# Variants of a minibinder against a Helicobacter BcgI alpha chain-like protein

Target, a Helicobacter restriction enzyme BcgI alpha chain-like protein (possibly one domain): MIGPLSSQLNAIKWGEFKLGDLFEIYTGSLLSQEDLAKGDIVRISVKSDNNGVYGHFDTLKNKKARHFENFISVNFFGNCFYHPYLASVEMKVHVLKLKNRTLTKRIGLFLANQLNKCFYGQFTYGTQLSSSKLKHNNFKIQLPLKPTAKTQTIKDIDFNFMEKFIAELEQCRLAELEQCRLAELEAYLKATGLSNTTLSNDEENALNLFDGKNSGGGG

Starting binder, 63 residues: SLRERYRAMSSEELVAEMSRTLDTLEEQIRSGKASGAEIKATLRMARLIKEVFWEKFPELRNQ

The site ran along a helical stretch of the target, where hydrophobic A175, L182, L185 and L189 lay among charged E178, R181 and E186, and continued into a loop around T197. The binder faced it mainly with helices 2 and 3. Nothing here was measured; all structures and outcomes were computed.

## 1. E26N and L43F

Binder E26, in helix 2, formed a salt bridge with target R181 and touched L185. Binder L43, in helix 3, lay against target L189, S195 and T197. Predicted binding trailed that of the starting design. The variant could not be placed reliably. Losing the charge pair or crowding the interface with a ring could have been responsible.

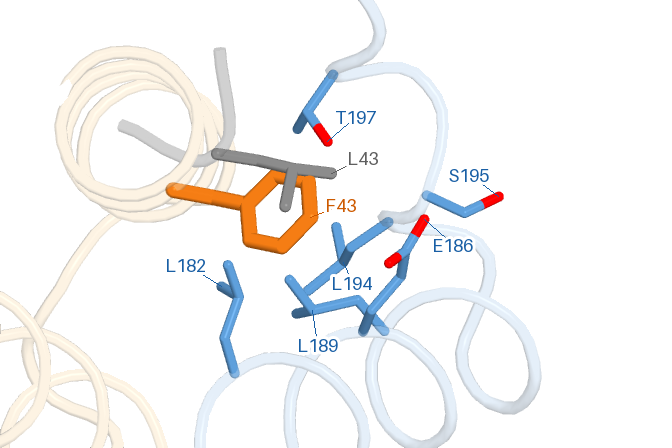
L43F near target L182, E186, L189 and T197, with the old side chain gray, the new one orange and target residues blue. Each close-up shows one of several predicted models, with close polar atoms joined by dashes; the discussion ignores those that don't recur across predictions.

## 2. L25Y and I29V

In helix 2, L25 had contacted target L185 and L189, and I29 had met target Y188 and L189. With these changes, computed affinity fell sharply. No dependable pose emerged. This hydrophobic patch may have needed a close fit, which a larger tyrosine and a shorter valine would both disturb.

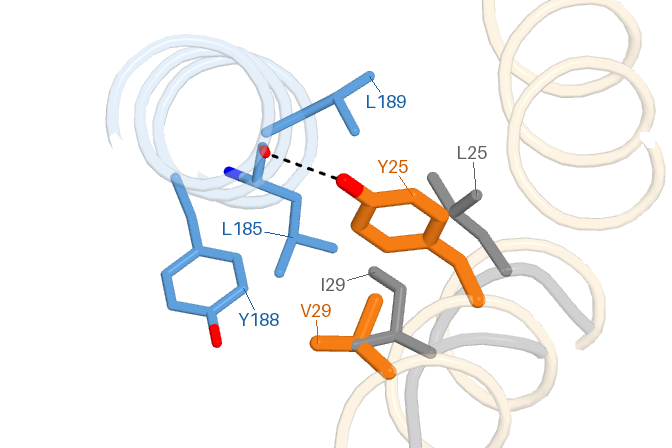
L25Y and I29V beside target L185, Y188 and L189.

## 3. L22K and A37M

Binder L22, in helix 2, rested against target R181, L182 and L185, while A37 in helix 3 touched target E203. The variant was predicted to bind less strongly. Its placement was uncertain, but lysine would plausibly be unwelcome beside two leucines and a positively charged arginine.

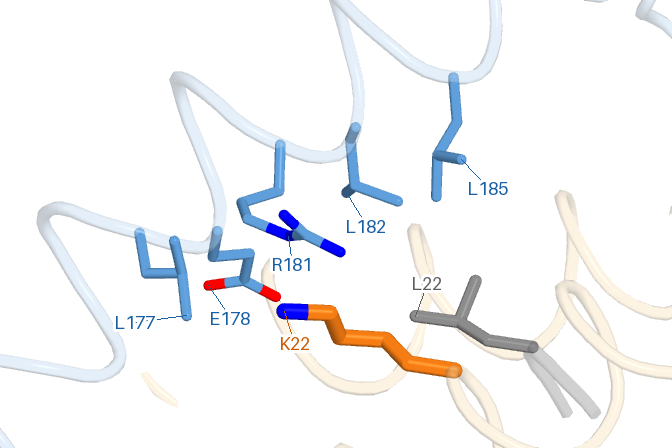
L22K among target E178, R181, L182 and L185.

## 4. L22W and R44S

Tryptophan replaced the leucine facing target R181, L182 and L185, and serine replaced a helix 3 arginine that touched target T197. Modelled binding fell far behind that of the starting design, and the pose was unresolved. Tryptophan is hydrophobic but may have been too bulky here, although R44S could also have contributed.

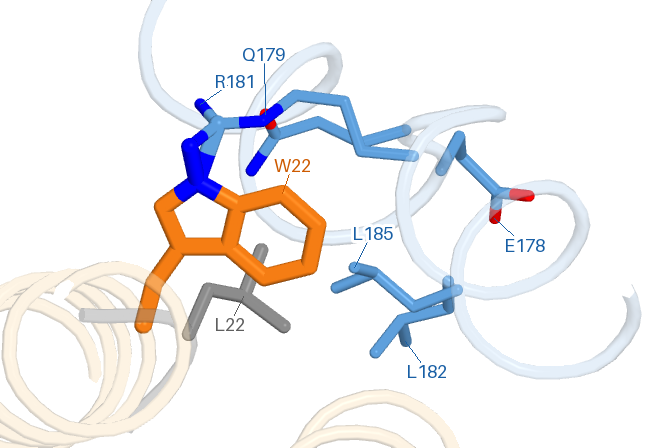
L22W with target E178, R181, L182 and L185.

## 5. L2E and A37I

L2, in helix 1, had no lasting target contact, and A37 touched target E203. Predicted affinity held about level, and the changes were not kept. Binder E2 made no steady contact either, while I37 reached target E203 and L207. Binder R44 gained a salt bridge to target E204, but binder L25, I39 and L43 lost some packing, so gains and losses may have cancelled.

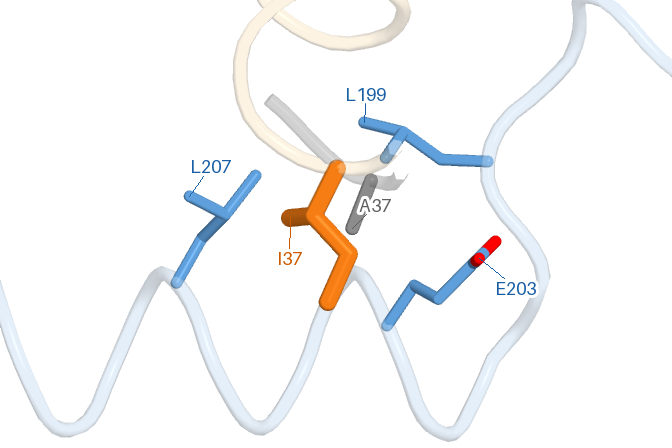
A37I near target L199, E203 and L207.

## 6. E26Y and Q63M

Binder E26 had paired with target R181 and touched L185, whereas the terminal Q63 had no steady partner. The variant was expected to bind about as strongly as the starting design, which was retained. Y26 only grazed target L185, and M63 brushed target I2, C172, R173 and E176. The salt bridge at position 26 therefore seemed dispensable, unless the new contacts made up for it.

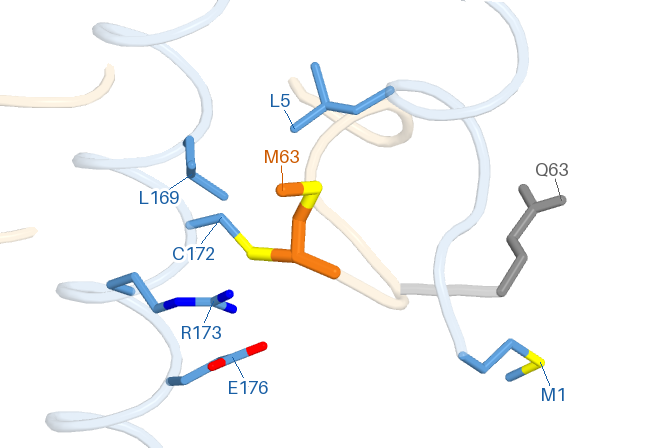
Q63M near target C172, R173 and E176, with the old binder laid onto the new pose.

## 7. R47N and W54T

In helix 3, R47 formed a salt bridge with target E186, hydrogen-bonded to the S195 backbone and touched T197. Binder W54 lay on target A175 and Q179. Predicted binding far surpassed that of the starting design, making this the best design so far, and both changes were carried forward.

N47 hydrogen-bonded to target E186, and T54 made only slight contact with target Q179. The pose shifted: binder K40 gained a hydrogen bond to the target T197 backbone, and binder L2 and R44 reached target F210 and L207, respectively, while some packing on target L194, S195 and N196 was lost. Removing the bulky tryptophan may have let the binder settle differently, though neither change was tested alone.

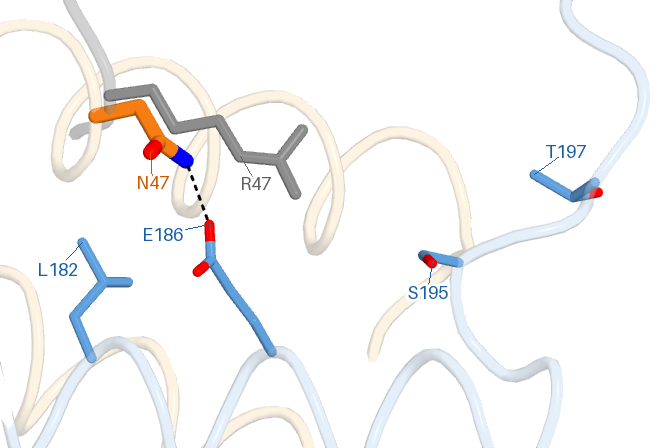
R47N beside target L182, E186, S195 and T197.

## 8. S11V and F57I

In the shifted pose, S11 of helix 2 hydrogen-bonded to target E168 and touched Q171. F57, in the loop after helix 3, covered target E168, Q171, C172 and A175. As a result of the changes, computed affinity decreased. V11 scarcely reached target Q171, I57 retained only target C172, and binder L60 lost target C172 and A175. The missing hydroxyl and the loss of a broad ring were both plausible causes.

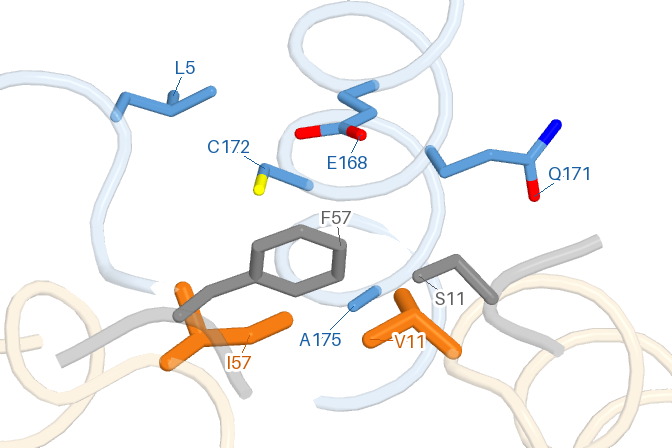
F57I and S11V with target E168, Q171, C172 and A175.

## 9. L22Y and N62L

Binder L22 now sat among target E178, R181, L182 and L185, while N62 in the tail had no persistent contact. The variant was predicted to bind much less strongly than the best design so far. No trustworthy pose was found. As with tryptophan, an aromatic ring may not have fitted the space that leucine filled.

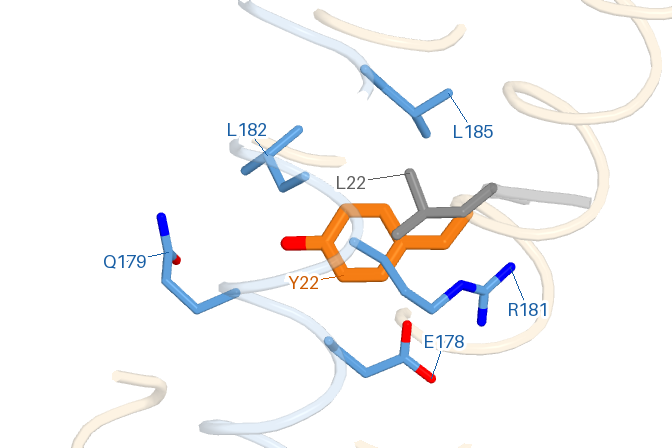
L22Y among target E178, R181, L182 and L185.

## 10. L43Q and E51L

In helix 3, L43 touched target E186 and L189, and E51 had no regular partner on the target. Modelled binding lagged far behind that of the best design so far. The new contacts could not be assigned with confidence. A polar amide may have suited target L189 poorly, and removing E51 could have affected the binder's own helix.

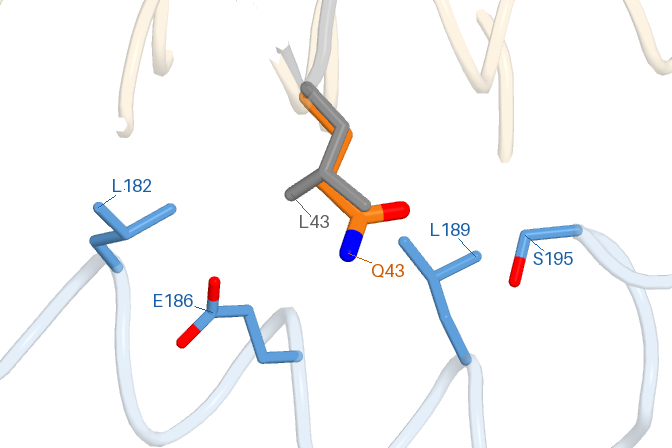
L43Q near target L182, E186 and L189, with the variant laid onto the earlier design's pose.

## 11. K40N and T54N

K40, in helix 3, lay along target S195 and L199 and hydrogen-bonded to the T197 backbone. Binder T54 just reached target Q179. With these changes, predicted affinity dropped. N54 gained a hydrogen bond to target Q179, but N40 only brushed target S195, and binder S11 lost target E168 and Q171. Asparagine was probably too short to reproduce lysine's reach into the target loop.

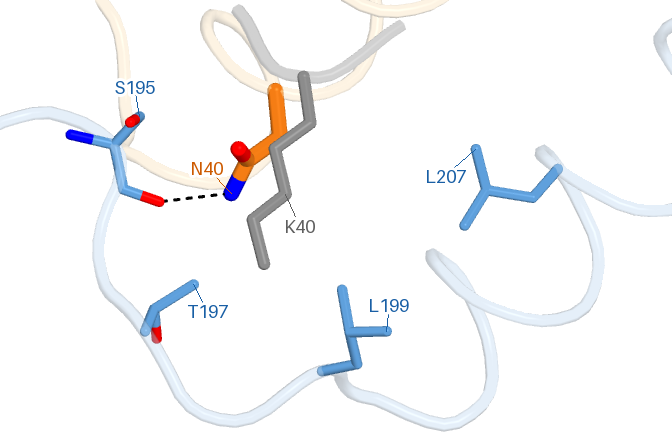
K40N beside target S195, T197 and L199.

## 12. L22K and A46Y

Binder L22 contacted target E178, R181, L182 and L185, and A46 in helix 3 also met target L182. The variant was expected to bind far more weakly than the best design so far. Its position on the target remained uncertain. A charge and a large ring introduced around the same target leucine could both have disrupted packing.

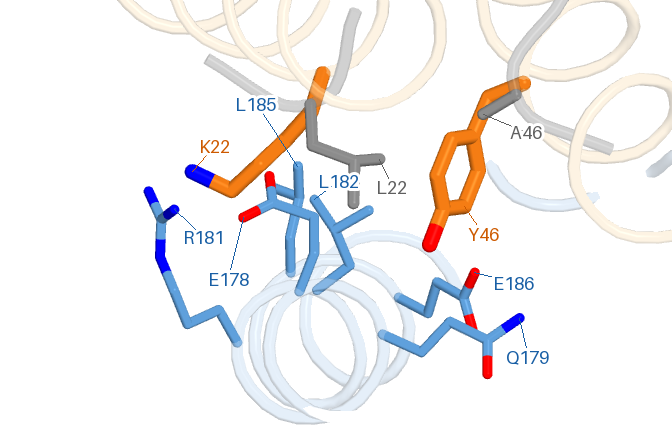
L22K and A46Y around target R181, L182, L185 and E186.

## 13. I29Q and L60H

Binder I29 touched target Y188 and L189, and L60 in the tail spanned target C172, A175, E176 and Q179. Predicted binding fell far short of that of the best design so far. In a shifted pose, Q29 kept the same neighbours, but H60 had no steady contact, and binder K40, L43 and K50 each lost an interaction. Making these two hydrophobic positions more polar may have loosened both ends of the interface.

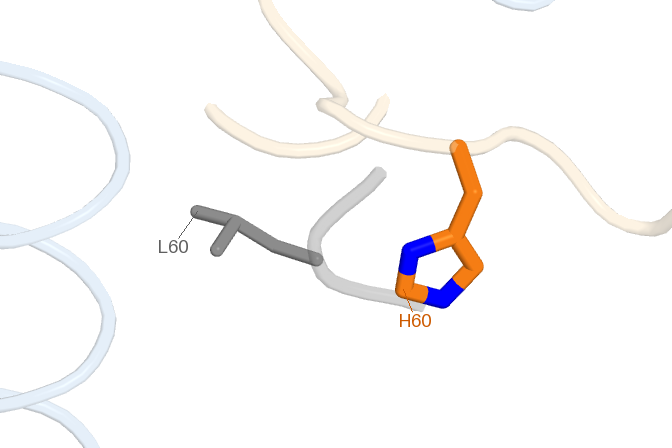
L60H with the old binder laid onto the new pose and no target residue close enough to draw.

## 14. K50M and E59K

K50, in helix 3, rested against target Q179 and L182, while loop residue E59 skimmed target L5 and S6. Computed affinity decreased steeply as a result. M50 kept only target Q179, and K59 met target E176. Binder F53 lost target Q179, and binder F57 lost target Q171 and C172. The charge reversal may have drawn the loop out of position, though its effect could not be separated from that of K50M.

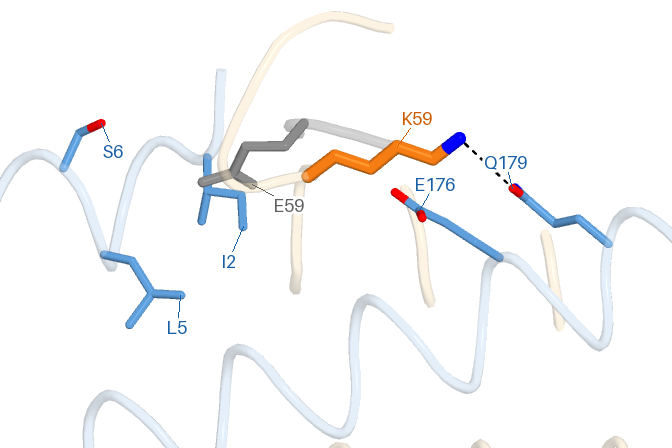
E59K near target L5, S6, E176 and Q179.

## 15. N47R and F57W

Binder N47 hydrogen-bonded to target E186, and F57 covered target E168, Q171, C172 and A175. The variant was predicted to bind more strongly and became the best design so far, with both changes carried forward.

R47 restored the salt bridge to target E186. W57 kept the phenylalanine's partners, reached target L5 and hydrogen-bonded to target E168, while binder L2 lost target F210. The larger ring with its NH donor, the recovered charge pair, or both could explain the gain.

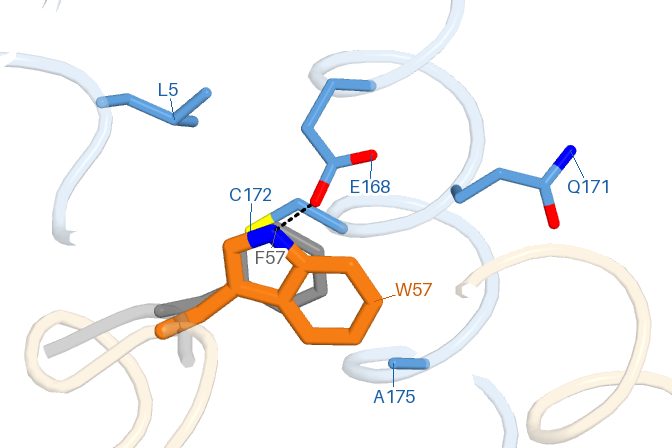
F57W among target L5, E168, Q171, C172 and A175.

## 16. L22N and K40I

Binder L22 lay against target E178, R181, L182 and L185, and K40 now touched target L199. Modelled binding trailed that of the best design so far by a wide margin. No reliable pose was obtained. Asparagine probably offered too little hydrophobic surface for the target leucines, and isoleucine lacked lysine's length and charge.

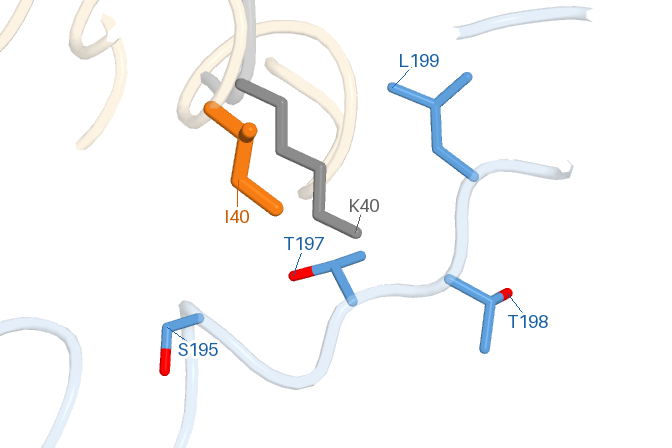
K40I near target S195, T197 and L199, with the variant laid onto the earlier design's pose.

## 17. M18H and L22T

In helix 2, M18 touched target E178, one turn from where L22 met target E178, R181, L182 and L185. With these changes, predicted affinity fell greatly. The pose moved, leaving H18 against target L177 and L182, and T22 against target R181 and L182. Binder S11 traded target E168 and Q171 for E170 and R173. Reduced hydrophobic packing may have allowed helix 2 to slip.

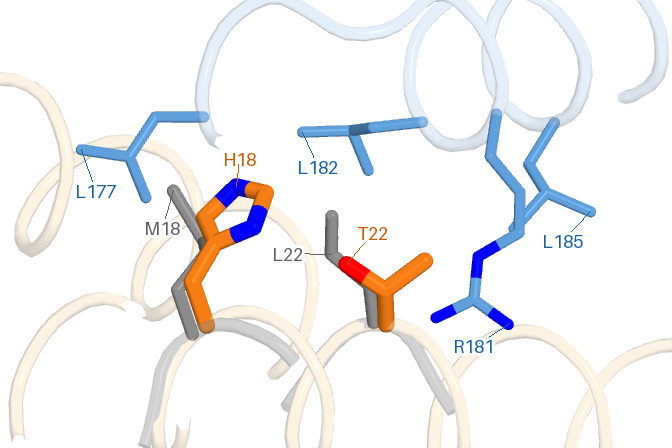
L22T and M18H near target L177, R181, L182 and L185, with the old binder laid onto the new pose.

## The best design and what the target favored

Variant 15 was the best overall: SLRERYRAMSSEELVAEMSRTLDTLEEQIRSGKASGAEIKATLRMARLIKEVFTEKWPELRNQ

Its interface was modelled with confidence, and its predicted binding was far better than that of the start. Because position 47 had returned to arginine, it differed only by W54T and F57W.

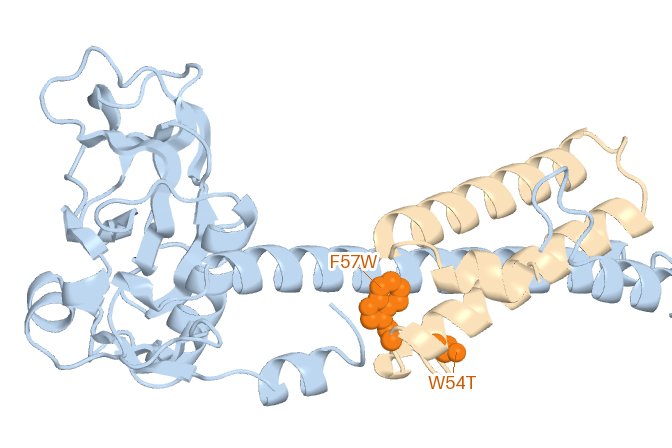
The final complex, with the target pale blue, the binder pale orange and the side chains changed by W54T and F57W as orange spheres.

The predictions favored an aliphatic centre, with binder L22, L25, I29 and L43 along the target helix from L182 to L189 and a small A46 beside target L182. Leucine at 22 had the most support, since every variant with a charged, polar or aromatic replacement fared worse. All changes came in pairs, however, so preferences at single positions remained inferences.

Around that centre, the favored design matched target R181 with acidic D23 and E26, of which E26 appeared replaceable in one pairing, and target E186 with basic R47. It kept long lysines at 40 and 50 and a hydrogen-bonding serine at 11. Toward target E168 to Q179, the predictions preferred a small residue at binder position 54 together with a large aromatic at 57 and leucine at 60.

Binder positions 2, 37 and 63 accepted some changes without evident benefit. The predictions argued against adding bulk or polarity to the aliphatic centre, shortening the side chains at 40 or 57, or combining methionine at 50 with a positive charge at 59.